Student: What is the target, and where does the binder sit?

Tutor: It is RuvC from Planctomycetota, an endonuclease that resolves Holliday junctions in DNA. The site spans an exposed strand, a neighboring acidic helix and a nearby loop. Every structure and outcome here is computed rather than measured.

Student: The target sequence is: MAQEQRILGIDPGLTRTGYGVLHAQDGRTILDEGGVIATTTNDTLADRIHEIATEVKAVINDWKPSVMVIEQVFSLGKNPKSAILMAHVRGALLALARQERLRVVHYKPTQIKKLLTGSGRANKEQMQLVVKAELGLTEVPRPHDVADALAIALCHLHTTCADIEAA

The starting minibinder, our first template, is: MRPEPPRWRISSEIASRLRRIFRDGARDAEELEAKLREVLRDRSDESREEALAEIFRAASRGGLVYFETSGRYFFFASERFRRRRRRR

A model of the two together, with the target as the first chain:
């Protein structure tokens, strides 16, 4: 039977992509790894995307998560150039997830905030404190991109227990 | 400016080996130390002992240990090492 033993959370970005791997065990949430993949504007778009996908694939190979949870970056506001660049990264990571046979789930930023804090308007610091508390850590993970990716993964754990809202 | 935590620069190969150690765990602290020493054997004695001390300090307190490869910063949580002490 399919088990969601490990969850890979992704906060996509061309310059900085955050990721986090966690799982639930005995009613507790355990942090396995977090990190940031940084790329440079000196590299081509294709090379930057390749580096991100390569590093995420290594994380998948080592932890063997069953699901990739990724932030939905497109409520399609007023920044089409930024949205297009993020879409390139998202597209590559979605293809990778399916190649590695991971389920893919995504959430809007306001969904993540509301599920974790009770408010869709929580600020970065509030989100970081929730991540720290939920994972039983003595410090907020750094840099903040990691905390963001972990929040995305934690959000999914909350919804799988309740299964109340469509993602 | 927030200060950056200490990070040990390692190769991608060493990072993968560390991931597998942290994923699979160890029976006890002695086995864990032996595995870590073998992965870190090419570092200077001082650098290796600093990394080991930080790993075991984090394990005892639920802290984080940070590593860096080219283009990636990452850390491992120590929660699983505390839990292994309780499986008896």
């Amino acid at each position: 039977m399919a088990q969601e033993q490990r969850i890979l959370g992704i906060d996509p970005g061309l310059t900085r992509t955050g990721y986090g791997v966690l799982h639930a065990q005995d009613g507790r949430t355990i942090l396995d790894e977090g990190g940031v993949i940084a790329t440079t504007t000196n590299d081509t778009l294709a090379d930057r995307i390749h580096e991100i996908a390569t590093e995420v694939k290594a994380v998948i190979n080592d932890w063997k998560p069953s699901v990739m949870v990724i932030e939905q970056v497109f409520s399609l506001g007023k920044n089409p150039k930024s949205a297009i660049l993020m879409a390139h990264v998202r597209g590559a990571l979605l293809a990778l997830a399916r190649q590695e046979r991971l389920r893919v789930v995504h959430y809007k930023p306001t969904q993540i905030k509301k599920l974790l804090t009770g408010s869709g308007r929580a600020n970065k610091e509030q989100m970081q404190l929730v991540v720290k508390a939920e994972l039983g850590l003595t410090e907020v993970p750094r840099p903040h991109d990691v905390a963001d990716a972990l929040a995305i993964a934690l959000c999914h754990l909350h919804t799988t227990c309740a299964d109340i809202e469509a993602a | 400016m927030r200060p950056e935590p200490p990070r040990w620069r390692i190769s991608s190969e060493i990072a993968s080996r560390l991931r597998r150690i942290f994923r699979d765990g160890a029976r006890d602290a002695e086995e864990l130390e032996a595995k870590l020493r073998e992965v870190l054997r090419d570092r200077s004695d001082e650098s290796r002992e600093e990394a080991l001390a930080e790993i075991f300090r984090a394990a005892s307190r639920g802290g984080l240990v940070y590593f860096e490869t080219s283009g990636r910063y990452f850390f491992f949580a120590s929660e699983r090492f505390r839990r292994r002490r309780r499986r008896r």

How do they meet?

Tutor: The binder's second strand pairs with the target's backbone at Gly34 and Val36. Its first helix presents Ser16, Arg19, Arg20 and Arg23 to the target's Asp62.

Student: What happens with Y66D, A77I and R83Y?

Tutor: This design is far less likely to bind, by the model, and has no reliable placement. The binder's Tyr66 hydrogen-bonded to the backbone of target Arg142, which a short aspartate may not reach. Isoleucine might also crowd target Leu31, where Ala77 rested.

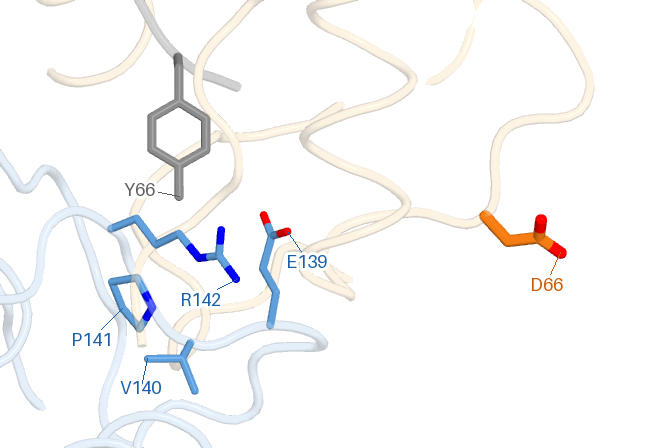
Y66D overlaid on the template's pose near target Glu139 and Arg142, with the old side chain gray, the new one orange and target residues blue. In every panel, a dashed line is a polar contact in that particular model; only those that persist from model to model count as bonds in the text.

Student: And F76L, E79Q and R80S?

Tutor: Predicted affinity is about the same, so the template stays. Leu76 keeps contact with target Glu33 but loses Trp63, while Gln79 settles against target Ile30. Ser80 gives up a salt bridge to target Asp32, but also ends the proximity to like-charged Arg6. Gains and losses may cancel.

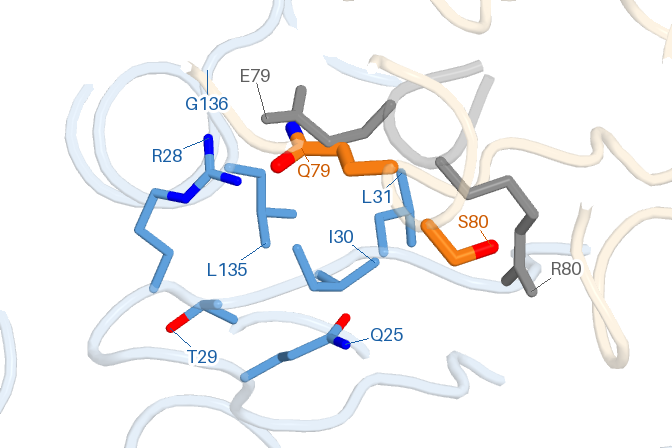
R80S and E79Q near target Gln25, Ile30 and Leu135.

Student: What about R72V, F75A and R80S?

Tutor: They are predicted to boost binding, and this becomes the template. Val72 lies against target Ile37 and Glu55, without arginine's salt bridge. Ala75 sheds phenylalanine's side-chain contacts but keeps the backbone bond to target Gly34, and Ser80 only grazes the target. The binder's Phe74 now reaches target Glu33. Smaller side chains may let the strand seat better, though no change is isolated.

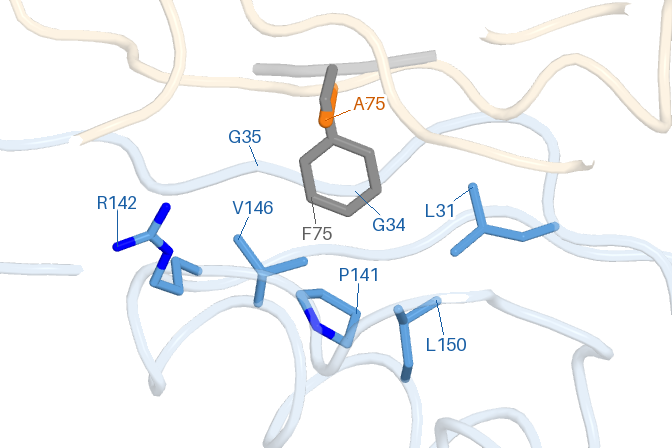
F75A near target Leu31, Gly34, Pro141 and Val146.

Student: How do R19Q, L64P and Y73R fare?

Tutor: The calculation strongly disfavors them and finds no dependable arrangement. Glutamine cannot reproduce Arg19's salt bridges to target Glu33 and Asp62. Proline may distort the binder's first strand, where Leu64 met target Pro141, and arginine replaces a ring that lay against target Val36.

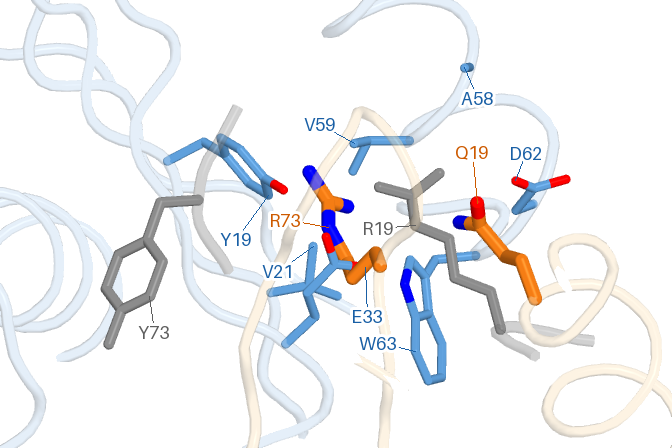
R19Q and Y73R overlaid on the template's pose, with target Glu33, Asp62 and Trp63.

Student: What do G71K, Y73Q and R83A do?

Tutor: Predicted affinity is higher, and all three are carried forward. Lys71 keeps the backbone bond to target Ala38 and adds a salt bridge to Glu51, a plausible source of the gain. Gln73 still pairs with target Val36 despite losing the ring's contacts. Position 83, already peripheral, makes no lasting contact.

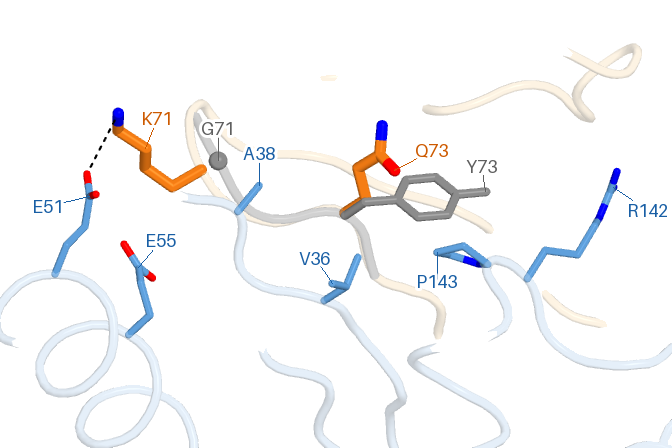
G71K and Y73Q near target Val36, Ala38 and Glu51.

Student: Suppose the changes are F74H, F76H and R84Q?

Tutor: Binding becomes much less likely, by the model, and the pose is uncertain. Both phenylalanines lay against target Glu33, and Phe76 also met Trp63. More polar histidines may cover that surface poorly. The binder's Arg84 had no persistent contact to lose.

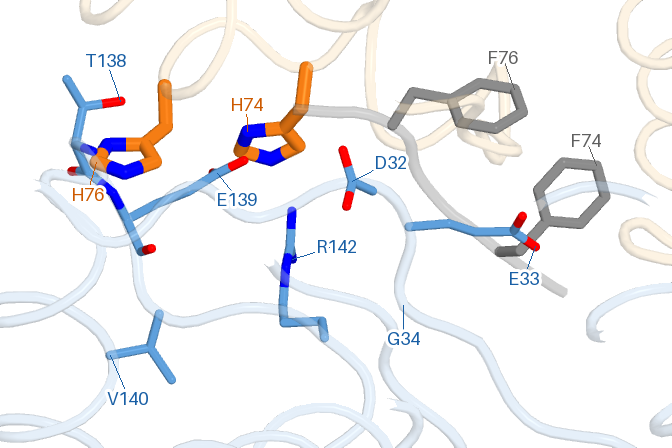
F76H and F74H overlaid on the template's pose near target Asp32, Glu33 and Gly34.

Student: And R43L, Q73E and A75L?

Tutor: They are predicted to destabilize the complex greatly, leaving no credible pose. Positions 73 and 75 paired with target Val36 and Gly34, while Arg43 lay off the interface. Glutamate adds negative charge near an acidic site, which may hurt. Bulk alone is a doubtful explanation for Leu75, since phenylalanine once fitted there.

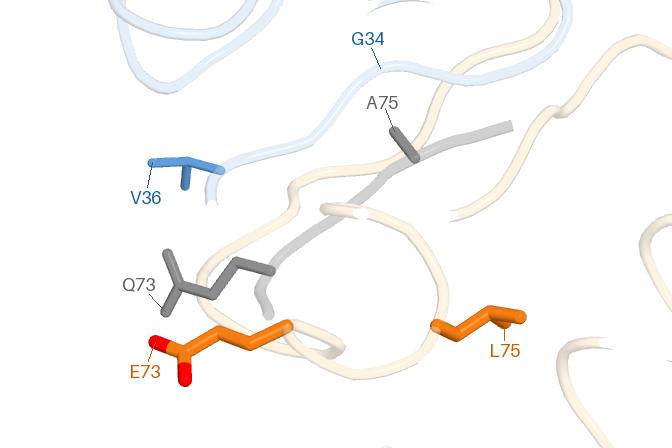
Q73E and A75L overlaid on the template's pose beside target Gly34 and Val36.

Student: What comes of R2K, V72I and F76I?

Tutor: Predicted affinity is far lower. Lys2 stays off the interface, and Ile72 touches target Tyr19, Ile37 and Glu55 just as valine did. Ile76 loses target Trp63, but so did leucine in a design that held level. The contacts don't explain this drop.

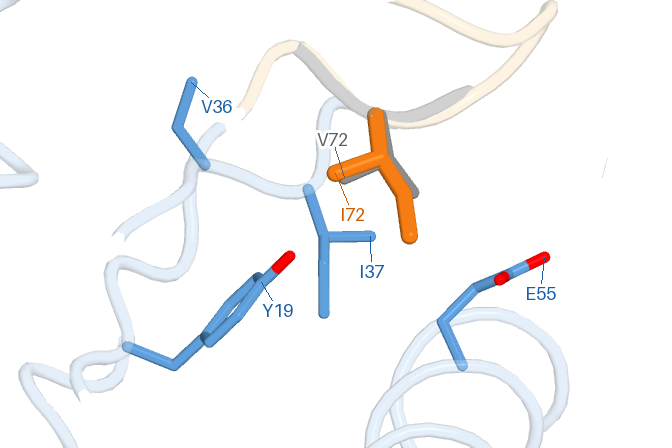
V72I beside target Tyr19, Ile37 and Glu55.

Student: How about F76L, A77S and E79Q?

Tutor: The calculation favors this design, which becomes the template. Ser77 hydrogen-bonds to the backbone of target Leu31 and pairs its own backbone with Asp32, extending the strand pairing. Gln79 bonds to the backbone of target Leu31 and Leu135, while Leu76 keeps Glu33 and loses Trp63. F76L and E79Q appeared earlier without a net gain, which hints at Ser77, but that template differed.

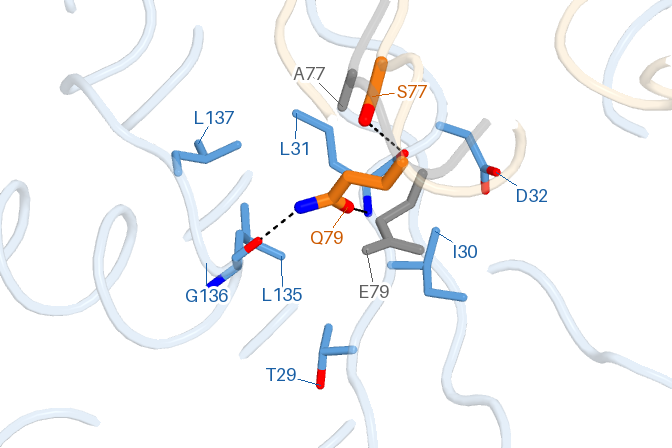
E79Q and A77S near target Leu31, Asp32 and Leu135.

Student: What follows from R23A, K71R and V72D?

Tutor: They are predicted to diminish binding sharply, and the binder finds no clear position. Alanine removes the side chain that bonded to target Asp62's backbone and leaned on Trp63. Aspartate puts a negative charge where Val72 met target Ile37 and Glu55, probably inviting repulsion. K71R conserves charge, but its own effect is hidden.

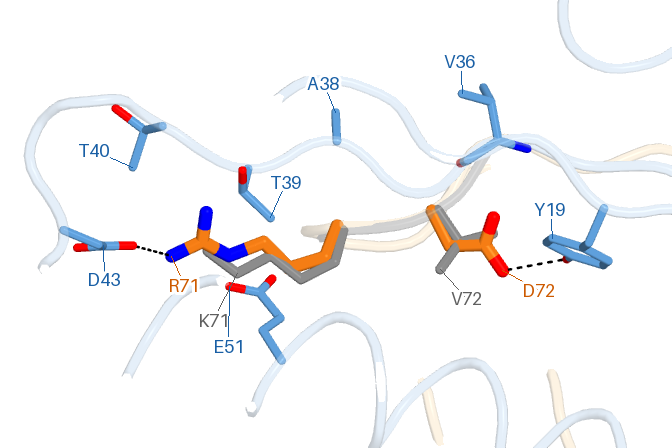
K71R and V72D near target Tyr19, Ala38 and Glu51.

Student: And E4D, S16H and V72W?

Tutor: This design is heavily disfavored by the calculation. Yet Asp4 keeps the salt bridge to target Arg142, His16 still bonds to Asp62, and Trp72 adds a hydrogen bond to target Tyr19. The contacts offer no explanation, although strain from the larger side chains is possible.

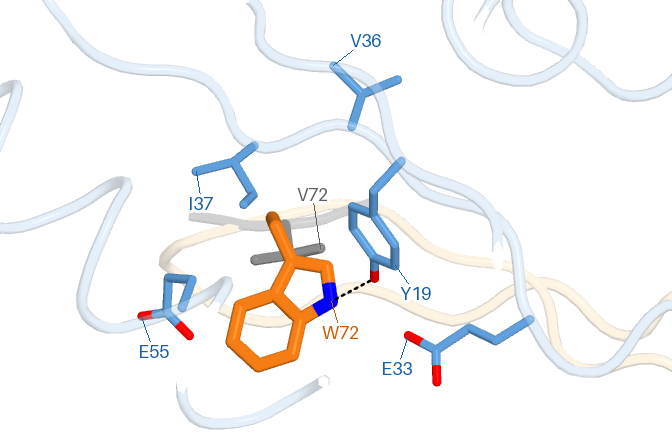
V72W beside target Tyr19, Ile37 and Glu55.

Student: What about P5D, F74Q and L76R?

Tutor: Predicted affinity falls steeply, with no trustworthy pose. The binder's Pro5 only brushed the target, whereas Phe74 and Leu76 both lay against its Glu33. Arginine might seem to suit a glutamate, but these positions may need nonpolar surface instead.

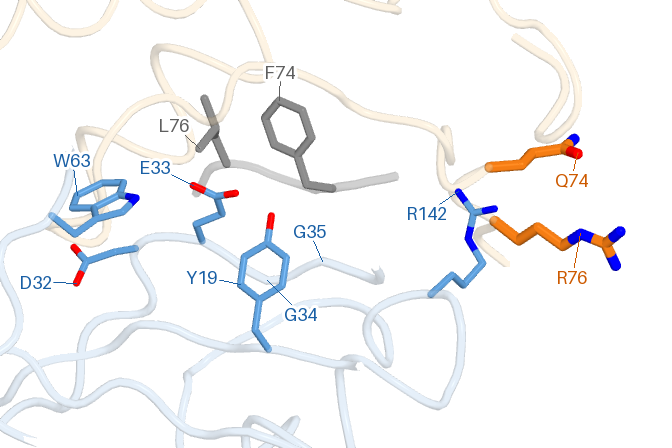
L76R and F74Q overlaid on the template's pose near target Glu33 and Trp63.

Student: How does the model treat R19T, F74T and L76R?

Tutor: It makes binding far less likely and cannot place the binder convincingly. All three original side chains touched target Glu33. Threonine at 19 is too short and uncharged to bridge it and Asp62, and the other changes again replace hydrophobic residues with polar ones.

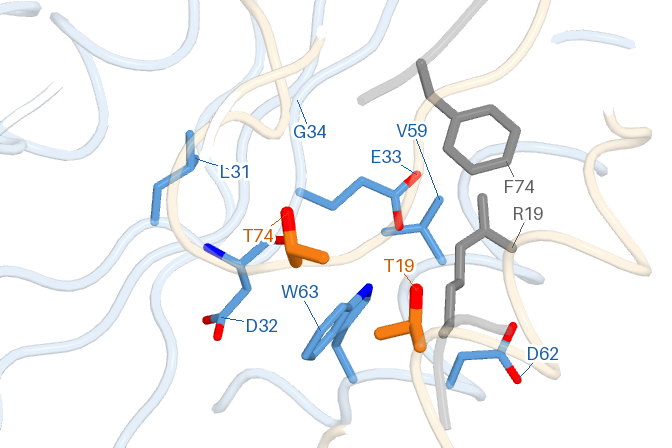
R19T and F74T overlaid on the template's pose near target Glu33, Asp62 and Trp63.

Student: And R19Q, Y66D and S77R?

Tutor: The complex is predicted to be severely destabilized, with no settled geometry. The changes remove Arg19's charge, the Tyr66 ring that reached target Glu139 and Arg142, and the Ser77 hydroxyl beside target Leu31. Any of these losses could contribute.

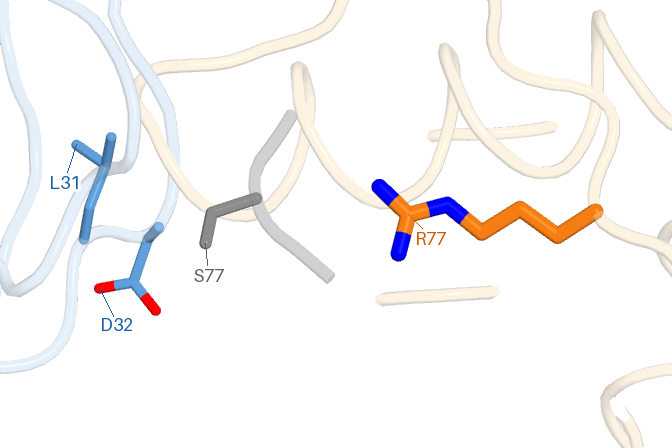
S77R overlaid on the template's pose beside target Leu31 and Asp32.

Student: What happens with S16Q, R19K and F74L?

Tutor: They are predicted to diminish binding substantially. Lys19 keeps the salt bridges but loses target Trp63, Gln16 loses the hydrogen bond to target Asp62, and Leu74 still meets Glu33. Elsewhere, Val72 leaves target Ile37 and Ser77 unpairs from Asp32. Shape, as well as charge, seems to matter.

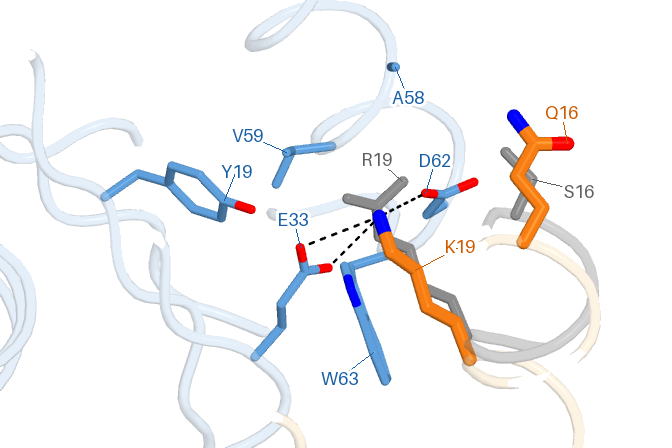
R19K and S16Q near target Glu33, Asp62 and Trp63.

Student: Which design is best overall?

Tutor: The template completed by F76L, A77S and E79Q, which also carries G71K, R72V, Y73Q, F75A, R80S and R83A. Its interface is confidently modelled, and its predicted affinity is far higher than at the start. Its sequence is: MRPEPPRWRISSEIASRLRRIFRDGARDAEELEAKLREVLRDRSDESREEALAEIFRAASRGGLVYFETSKVQFALSSQSFRARRRRR

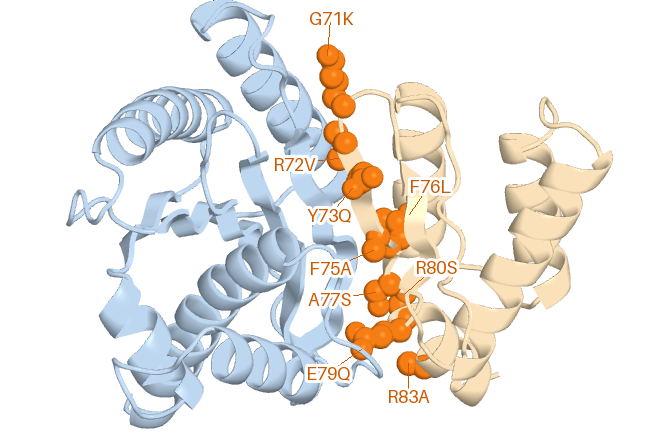
The final complex, with the target pale blue, the binder pale orange and side chains that differ from the start as orange spheres.

Student: So what does this target want from a binder?

Tutor: The predictions favor a strand whose positions 71, 73, 75 and 77 pair with target Ala38, Val36, Gly34 and Asp32. Along it, they favor Lys71 beside target Glu51, compact Val72 against Ile37, neutral Gln73, small Ala75, and hydrophobic Phe74 and Leu76 over Glu33. Ser77 and Gln79 supply hydrogen bonds to the target's backbone. The binder's Ser16, Arg19, Arg20 and Arg23 gather around target Asp62, and its Tyr66 meets the loop.

They argue against replacing Arg19, adding acids at 66, 72 or 73, enlarging Val72, or making 74 and 76 polar. Because every design combines changes, these preferences remain inferences about individual positions.